Scientist: How does a nanobody grip a largely helical surface where greasy side chains lie among polar groups that are costly to strip of water? The target is a VapC family toxin from a Rhizobium type II toxin-antitoxin system.

Target: MYLIDTNVLSEFRKLLTGRADQSFSRWFEGVAIEQLHVSVMTLFEIEYGILRLQRYDARQASVLSDWFEQAKTQMQGRIIDIDRAIALRCAALHIPDPRSRRDSFIGATALIHGLTLLTRNVGDFKGMGVEIIDPWQAPA

Starting nanobody: QVQLVESGGGLVQAEGSLRLSCLVSGDISSANILGWYRQAPGKQREFVARIFSSGSIKYADSVRGRFTISKDNSKKTLYLQMGSLQPEDTAVYYCRLLQALWYWGQGTQVTVSS

Predicted starting complex, target first:
């Protein structure tokens, strides 16, 4: 069972045009969508990016928004809210050393739900005690 | 939500033919890629054939010239015509539909006897 971050979810869009990384594509050819979970933090990041883009390129923002709506529908039941347990664990991940809040919320979500984190940014989660796989680098 | 149901598998003698079908329920109009994959016992799932919304088709080298992928949008069905079957083609065959993300079917067994 996996938690995906923004970079992973965004790379799925490149699968649609055949332009996704080949190692990434092969890794996910063995994965059912039901194994994937996503944090509301990731939904925030994508929505924020779309809203920013809308100010400069409304046509492309519309294309991304349509894709995002379909992705949210397909992920229904596997979108993880930030609850009290995740919030408290996230706080603990900043001790003794502060971290990116984005990364600590993602890491805390993975820890509380017992999920393996799929991310390209392996170093950003080092030391959190999260099991991590980089689908761009992992053997197929 | 989309569901995929494969059918048409079974036991066939070497050099025989089978036609697999994958019935797609739900909204197929936004499908960008439809494809067939297979998984032999003890092996990783591997790509067989895919058709893009553009009409472009790709085959794995191991099946090129023997298998033909096609679709019928009015019947909401993806097909795999398999010819010149060999024992190495024995596997569970899965269809896959890609929209924003993807769906897998439950698979249909193909067994090719020597």
């Amino acid at each position: 069972m996996y938690l995906i971050d923004t970079n992973v979810l965004s790379e799925f869009r490149k699968l649609l045009t055949g332009r996704a990384d080949q190692s990434f594509s092969r890794w996910f050819e063995g994965v059912a969508i039901e194994q994937l979970h996503v944090s509301v933090m990731t939904l925030f990041e994508i929505e924020y990016g779309i809203l920013r883009l809308q100010r400069y390129d409304a046509r492309q923002a519309s294309v991304l928004s349509d894709w995002f709506e379909q992705a949210k529908t397909q992920m229904q039941g596997r979108i993880i809210d930030i609850d009290r347990a995740i919030a408290l664990r996230c706080a603990a991940l900043h001790i003794p050393d502060p971290r990116s809040r984005r990364d600590s919320f993602i890491g805390a979500t993975a820890l509380i739900h017992g999920l393996t984190l799929l991310t390209r940014n392996v170093g950003d989660f080092k030391g959190m005690g999260v099991e991590i796989i980089d689908p761009w680098q992992a053997p197929a | 939500q989309v569901q995929l149901v494969e059918s048409g598998g079974g036991l066939v003698q070497a050099e025989g033919s089978l036609r697999l079908s994958c019935l797609v329920s739900g909204d197929i109009s936004s499908a960008n890629i439809l494809g067939w994959y297979r998984q032999a016992p003890g092996k990783q799932r591997e790509f067989v054939a895919r058709i893009f919304s553009s009409g472009s088709i790709k085959y794995a080298d191991s099946v090129r010239g023997r298998f033909t992928i096609s679709k019928d949008n009015s019947k909401k069905t993806l097909y795999l015509q398999m010819g010149s079957l060999q024992p190495e083609d024995t596997a569970v065959y899965y269809c896959r539909l890609l929209q924003a993300l993807w769906y897998w079917g439950q698979g249909t067994q193909v067994t090719v006897s020597s």

Colleague: We have only computation to go on, so every structure and binding outcome here is predicted, not measured. Numbering runs sequentially along each chain, with no antibody scheme.

Scientist: Start with the binder's p.Ser30Val and p.Asn32Tyr in CDR1, plus p.Tyr103Phe in CDR3. Ser30 has no stable contact, Asn32 touches target Leu16, and Tyr103 rests on target Gln74. Is predicted binding lower or higher?

Colleague: Lower. The model cannot place this design reliably. It adds hydrophobic bulk to CDR1 and removes a hydroxyl from CDR3, and either could be responsible.

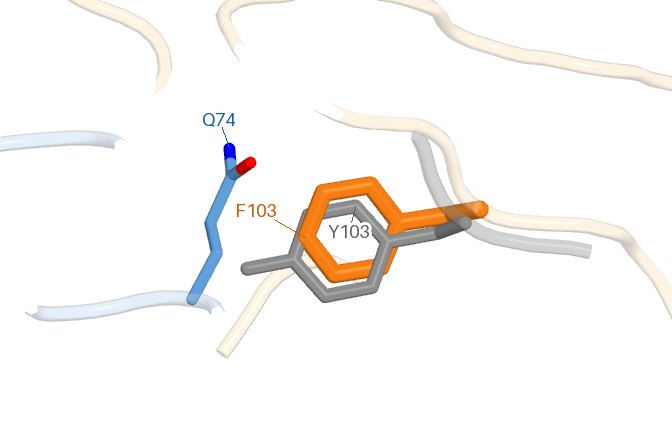
The binder's p.Tyr103Phe beside target Gln74, with the old side chain gray, the new one orange and target residues blue. Here and below, any dashes link polar atoms that lie close in one sampled model; the text goes by what most predictions agree on, which may be fewer bonds.

Scientist: Take p.Ile33Val in CDR1, p.Lys58Asn in CDR2 and p.Trp102Phe in CDR3. Binder Ile33 touches target Leu16, and Lys58 has no lasting partner. Trp102 sits among target Phe12, Phe28, Val31, Ile33 and Leu36, hydrogen bonding to Val31's backbone. Keep, cut, or indifferent?

Colleague: Keep; predicted binding improves greatly, and this becomes the working design. Val33 still touches Leu16, and Asn58 stays clear. Phe102 gives up the hydrogen bond and Phe28 but gains target Ala32. Binder Phe52 now meets target Leu16, Thr17 and Gly18, while binder Asn32 and Leu98 loosen from Leu16, and Ala100 loses its backbone bond to target Trp67. A smaller ring may seat better, but no single substitution can take the credit.

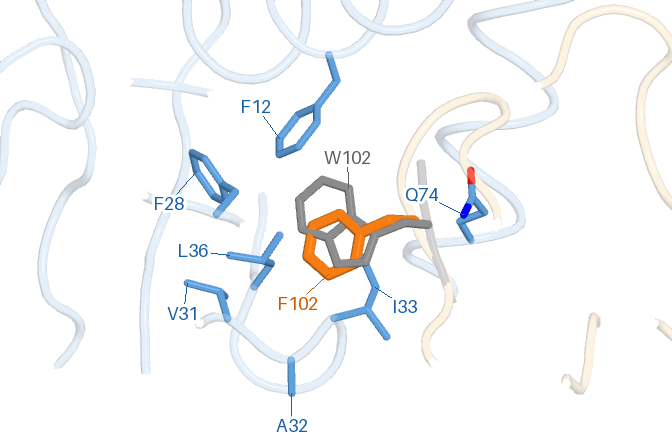
The binder's p.Trp102Phe among target Phe12, Phe28, Val31, Ala32, Ile33 and Leu36.

Scientist: CDR3's Leu101 nestles against target Phe12, Ile33, Gln74 and Met75, its backbone bonding to Gln74. Assume p.Leu101Gln. Is binding predicted to drop?

Colleague: Yes, sharply, and no dependable complex emerges. Burying an amide among mostly nonpolar neighbors probably costs hydration without repaying it.

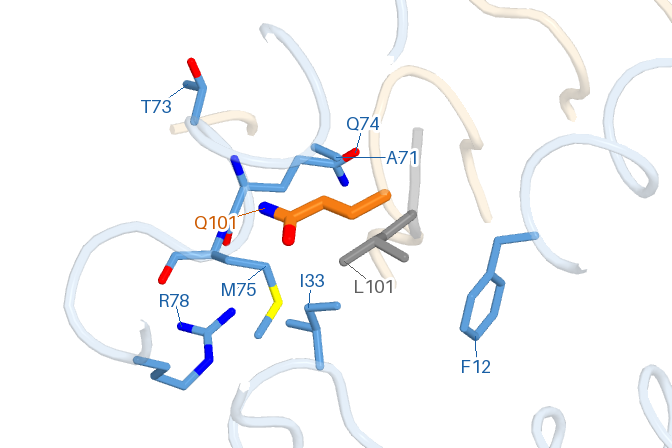
The binder's p.Leu101Gln overlaid on the earlier pose, near target Phe12, Ile33, Gln74 and Met75.

Scientist: Binder Tyr103 lies against target Gln74. Is modelled binding lower or higher after p.Tyr103Arg?

Colleague: Much lower, with the binder's position uncertain. A flexible, charged chain may be a poor replacement for a flat ring beside the hydrophobic patch.

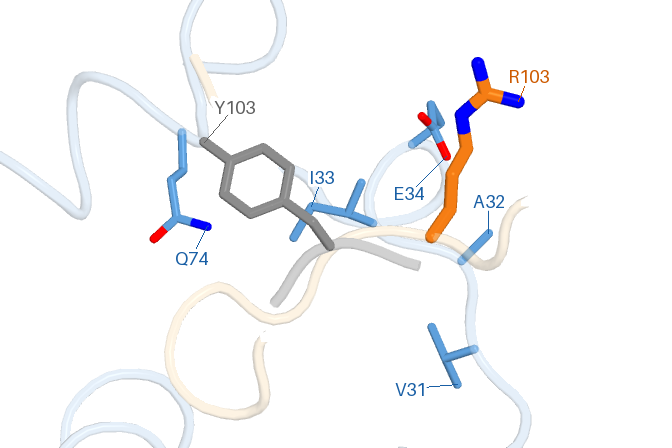
The binder's p.Tyr103Arg overlaid on the earlier pose, near target Ile33, Glu34 and Gln74.

Scientist: What is your call on p.Ser29Ala in CDR1 with p.Arg96Gln and p.Leu98Tyr in CDR3? Ser29 grazes target Gln70, Arg96 brushes target Phe28 and Glu29, and Leu98 contacts target Leu15.

Colleague: Cut; predicted binding worsens greatly. Ala29 still grazes Gln70, and Gln96 has no consistent partner. Tyr98 reaches target Phe12, Leu15 and Leu16 and hydrogen bonds to the backbones of Phe12 and Arg13, so extra contacts guarantee nothing. Losing the positive charge near Glu29 might contribute, though the effects cannot be separated.

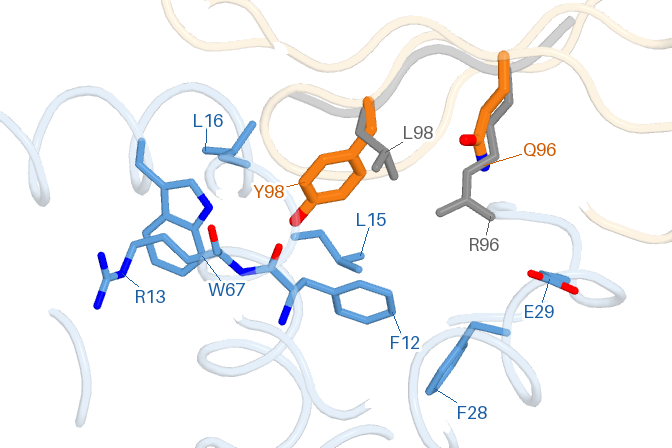
The binder's p.Leu98Tyr and p.Arg96Gln with target Phe12, Arg13, Leu15, Leu16, Phe28 and Glu29.

Scientist: CDR3's Ala100 touches target Gln70 and Ala71, its backbone bonding to Gln74. With p.Ala100His, is binding predicted to drop?

Colleague: Yes, steeply, and the model finds no convincing arrangement. Alanine lies close against the target helix, so I infer that a ring lacks room.

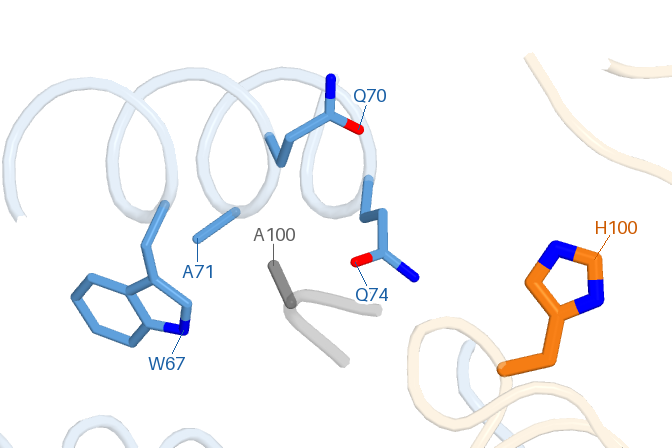
The binder's p.Ala100His overlaid on the earlier pose, near target Trp67, Gln70, Ala71 and Gln74.

Scientist: Combine p.Leu98Phe, p.Ala100Met and p.Leu101Phe in CDR3. On the target, Leu98 meets Leu15, Ala100 meets Gln70 and Ala71, and Leu101 meets Phe12, Ile33, Gln74 and Met75. Is predicted binding lower or higher?

Colleague: Far lower, without a trustworthy pose. Each side chain stays hydrophobic but grows, so together they may overfill the site. Which matters most is unresolved.

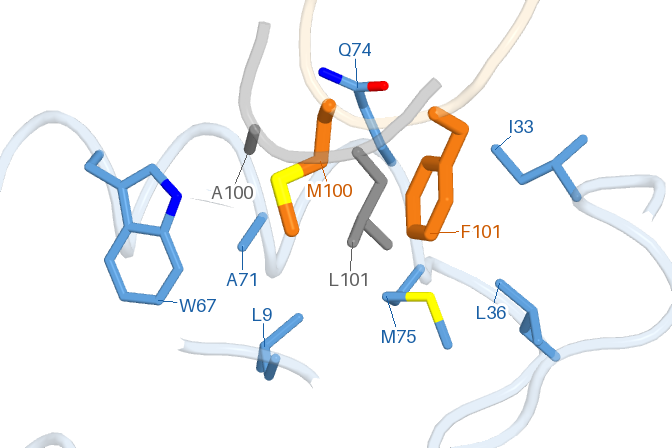
The binder's p.Leu101Phe and p.Ala100Met near target Ile33, Trp67, Ala71, Gln74 and Met75.

Scientist: Now p.Asn32Ser and p.Val33Leu in CDR1, with p.Phe102Ile in CDR3. Asn32 skims target Leu16, Val33 leans on it, and Phe102 sits among target Phe12, Val31, Ala32, Ile33 and Leu36. Keep or cut?

Colleague: Cut; computed binding is much weaker, and the docking is uncertain. Isoleucine may fill the ring's space poorly, but the CDR1 substitutions could also be at fault.

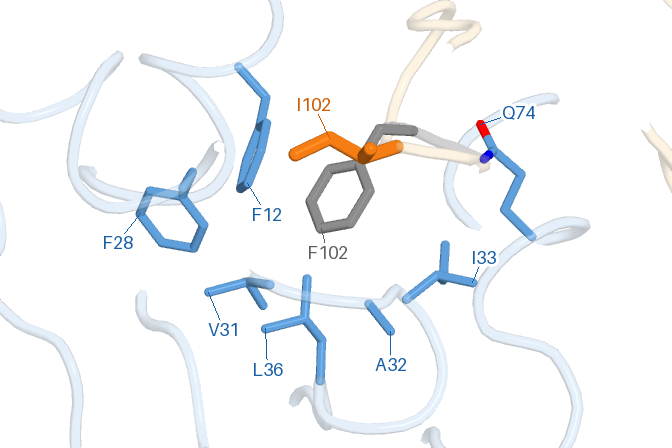
The binder's p.Phe102Ile among target Phe12, Phe28, Val31, Ile33 and Leu36.

Scientist: CDR1's Ala31 only just reaches target Leu16. Assume p.Ala31Ile. Is binding predicted to drop?

Colleague: Yes, heavily, with no reliable placement. So slight a contact does not explain that; perhaps branching near the backbone disturbs the loop.

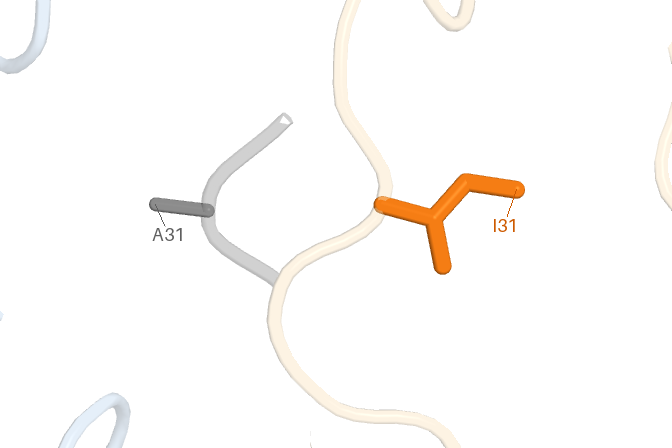
The binder's p.Ala31Ile overlaid on the earlier pose, with no target residue close enough to draw.

Scientist: CDR3's Leu98 contacts target Leu15. Does p.Leu98Ile leave predicted binding lower or higher?

Colleague: Higher, and it joins the working design. Ile98 keeps Leu15, while binder Tyr103 gains target Ile33. The isomer preserves size and hydrophobicity, and its different branching may settle CDR3 more snugly.

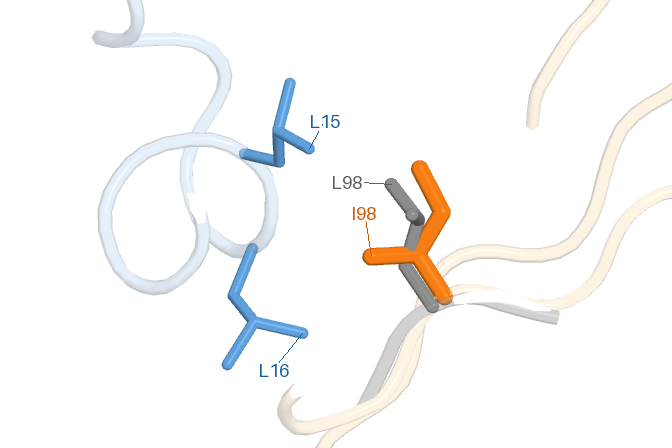
The binder's p.Leu98Ile beside target Leu15 and Leu16.

Scientist: Give me a call on p.Ala31Pro and p.Val33Leu in CDR1 with p.Leu101Tyr in CDR3. Ala31 grazes target Leu16, Val33 rests on it, and Leu101 contacts target Phe12, Ile33, Gln74 and Met75.

Colleague: Cut; predicted binding falls a long way, and the complex is poorly defined. Tyrosine may crowd Leu101's space, or proline and leucine may distort CDR1. This design cannot distinguish those explanations.

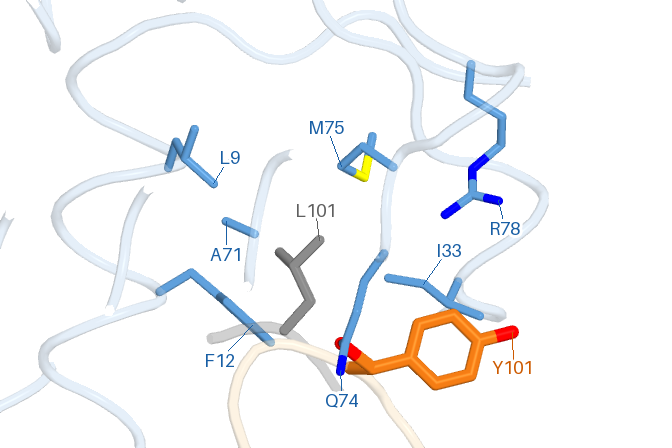
The binder's p.Leu101Tyr near target Phe12, Ile33, Gln74 and Met75.

Scientist: With Ile98 in place, binder Leu101 has those same partners and its backbone bond to Gln74. Is p.Leu101Gln predicted to reduce binding here?

Colleague: Yes, drastically, again with no settled pose. Glutamine is near leucine in size and could make the same backbone bond, which points to polarity as the problem.

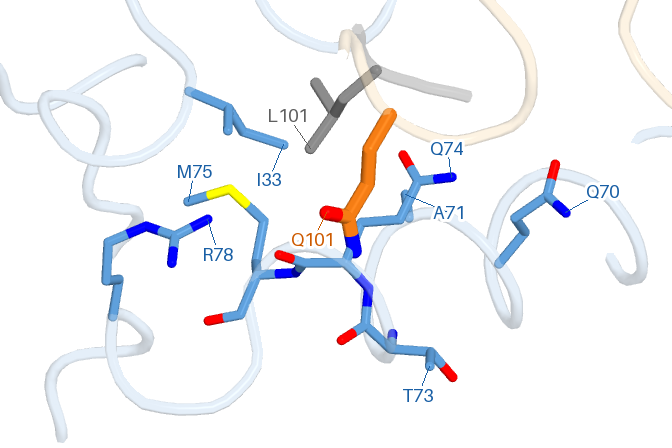
The binder's p.Leu101Gln overlaid on the earlier pose, near target Ile33, Ala71, Gln74 and Met75.

Scientist: CDR3's Arg96 now hydrogen bonds to the backbone of target Phe28. Is expected binding lower or higher after p.Arg96Tyr?

Colleague: Much lower. Tyr96 finds no lasting contact, and framework Gln44 loses its hydrogen bond to target Arg26. Binder Ile98 gains target Leu16 and Ala100 a backbone bond to target Gln74, apparently without compensating. Arginine's reach and charge probably suit the backbone carbonyl and neighboring Glu29.

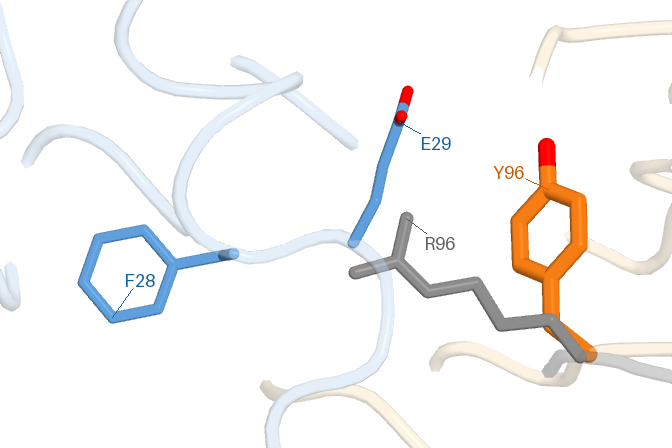
The binder's p.Arg96Tyr near target Phe28 and Glu29.

Scientist: Binder Ala100 now touches target Trp67, Gln70 and Ala71, its backbone bonding to Gln70. Keep or cut p.Ala100Tyr?

Colleague: Cut; modelled binding is far weaker, with no credible docking. Like the histidine and methionine designs, this suggests there is little room against the helix.

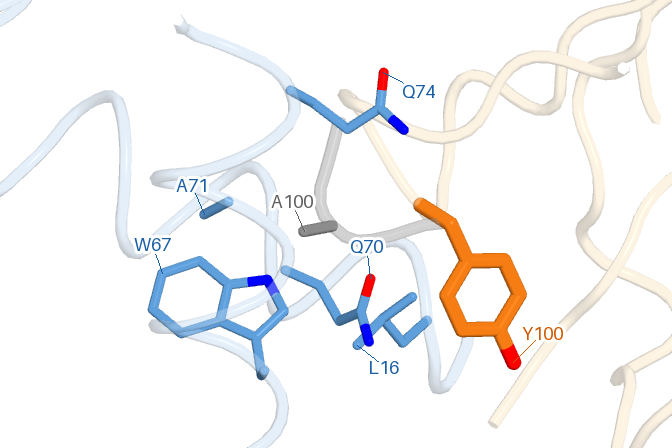
The binder's p.Ala100Tyr near target Trp67, Gln70, Ala71 and Gln74.

Scientist: Binder Ala31 still skims target Leu16. Assume p.Ala31Tyr. Is binding predicted to drop?

Colleague: Yes, clearly. Tyr31 makes no stable contact. Binder Gln44 loses its bond to target Arg26 and Phe102 loses target Val31, while Ile98 gains target Leu16 and Ala100 bonds to target Gln74. The effect seems indirect, and since the smaller isoleucine costs more, size alone cannot explain this position.

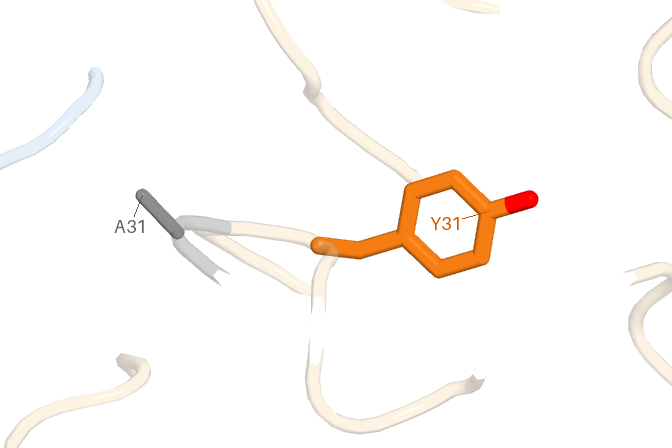
The binder's p.Ala31Tyr, with the old binder overlaid on the new pose and no target residue close enough to draw.

Scientist: Binder Phe102 is surrounded by target Phe12, Phe28, Val31, Ala32, Ile33 and Leu36. Is predicted binding lower or higher after p.Phe102Val?

Colleague: Far lower, and the model cannot position the binder with confidence. Valine probably leaves much of this hollow empty. Both tryptophan and phenylalanine occupy it, suggesting it needs a broad ring.

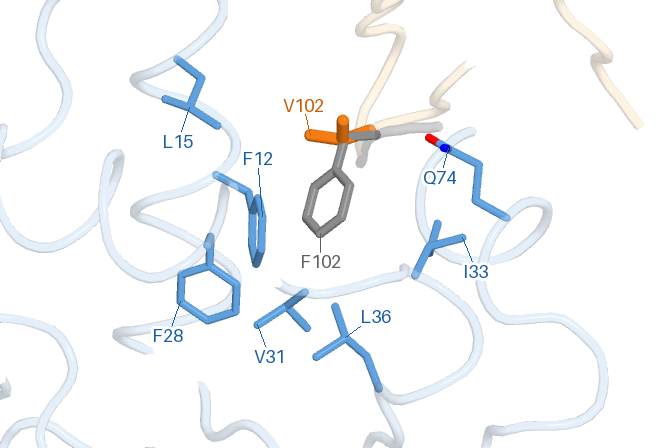
The binder's p.Phe102Val among target Phe12, Phe28, Val31, Ile33 and Leu36.

Scientist: Which design comes out best overall?

Colleague: The one carrying p.Ile33Val, p.Lys58Asn, p.Leu98Ile and p.Trp102Phe. It is predicted to bind far better than the start, with moderate confidence in the interface.

Its sequence is: QVQLVESGGGLVQAEGSLRLSCLVSGDISSANVLGWYRQAPGKQREFVARIFSSGSINYADSVRGRFTISKDNSKKTLYLQMGSLQPEDTAVYYCRLIQALFYWGQGTQVTVSS

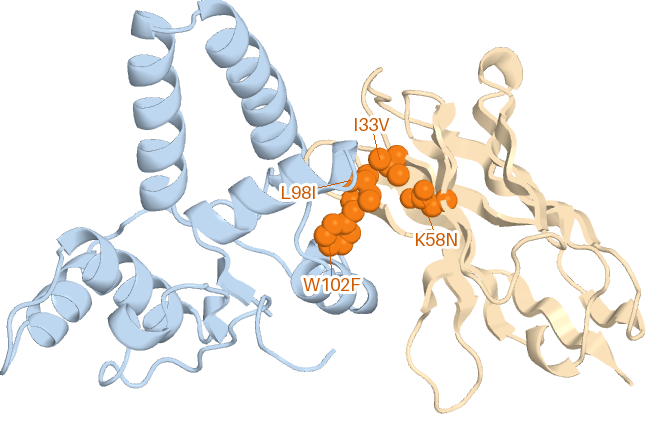
The whole final complex, with the target pale blue, the binder pale orange and side chains that differ from the start as orange spheres.

Scientist: So what does this target want from a binder?

Colleague: The predictions favor a closely fitted CDR3, with leucine at 101 and an aromatic ring at 102 covering the target's hydrophobic patch around Phe12 and Ile33. They favor a small residue at 100 against target Ala71, isoleucine at 98 against target Leu15, arginine at 96 for the backbone of target Phe28, and tyrosine at 103 over target Gln74.

Around that core, binder Val33 and Phe52 cover target Leu16, framework Tyr37 and Trp104 meet target Glu29, and Gln44 bonds to target Arg26. Of these, only position 33 is varied, and never alone.

The predictions disfavor polarity at binder position 101, bulk at 100, a small aliphatic at 102, charge at 103, losing Arg96 and replacing Ala31. Added hydrophobic bulk is not rewarded; the favored side chains appear to match the space available.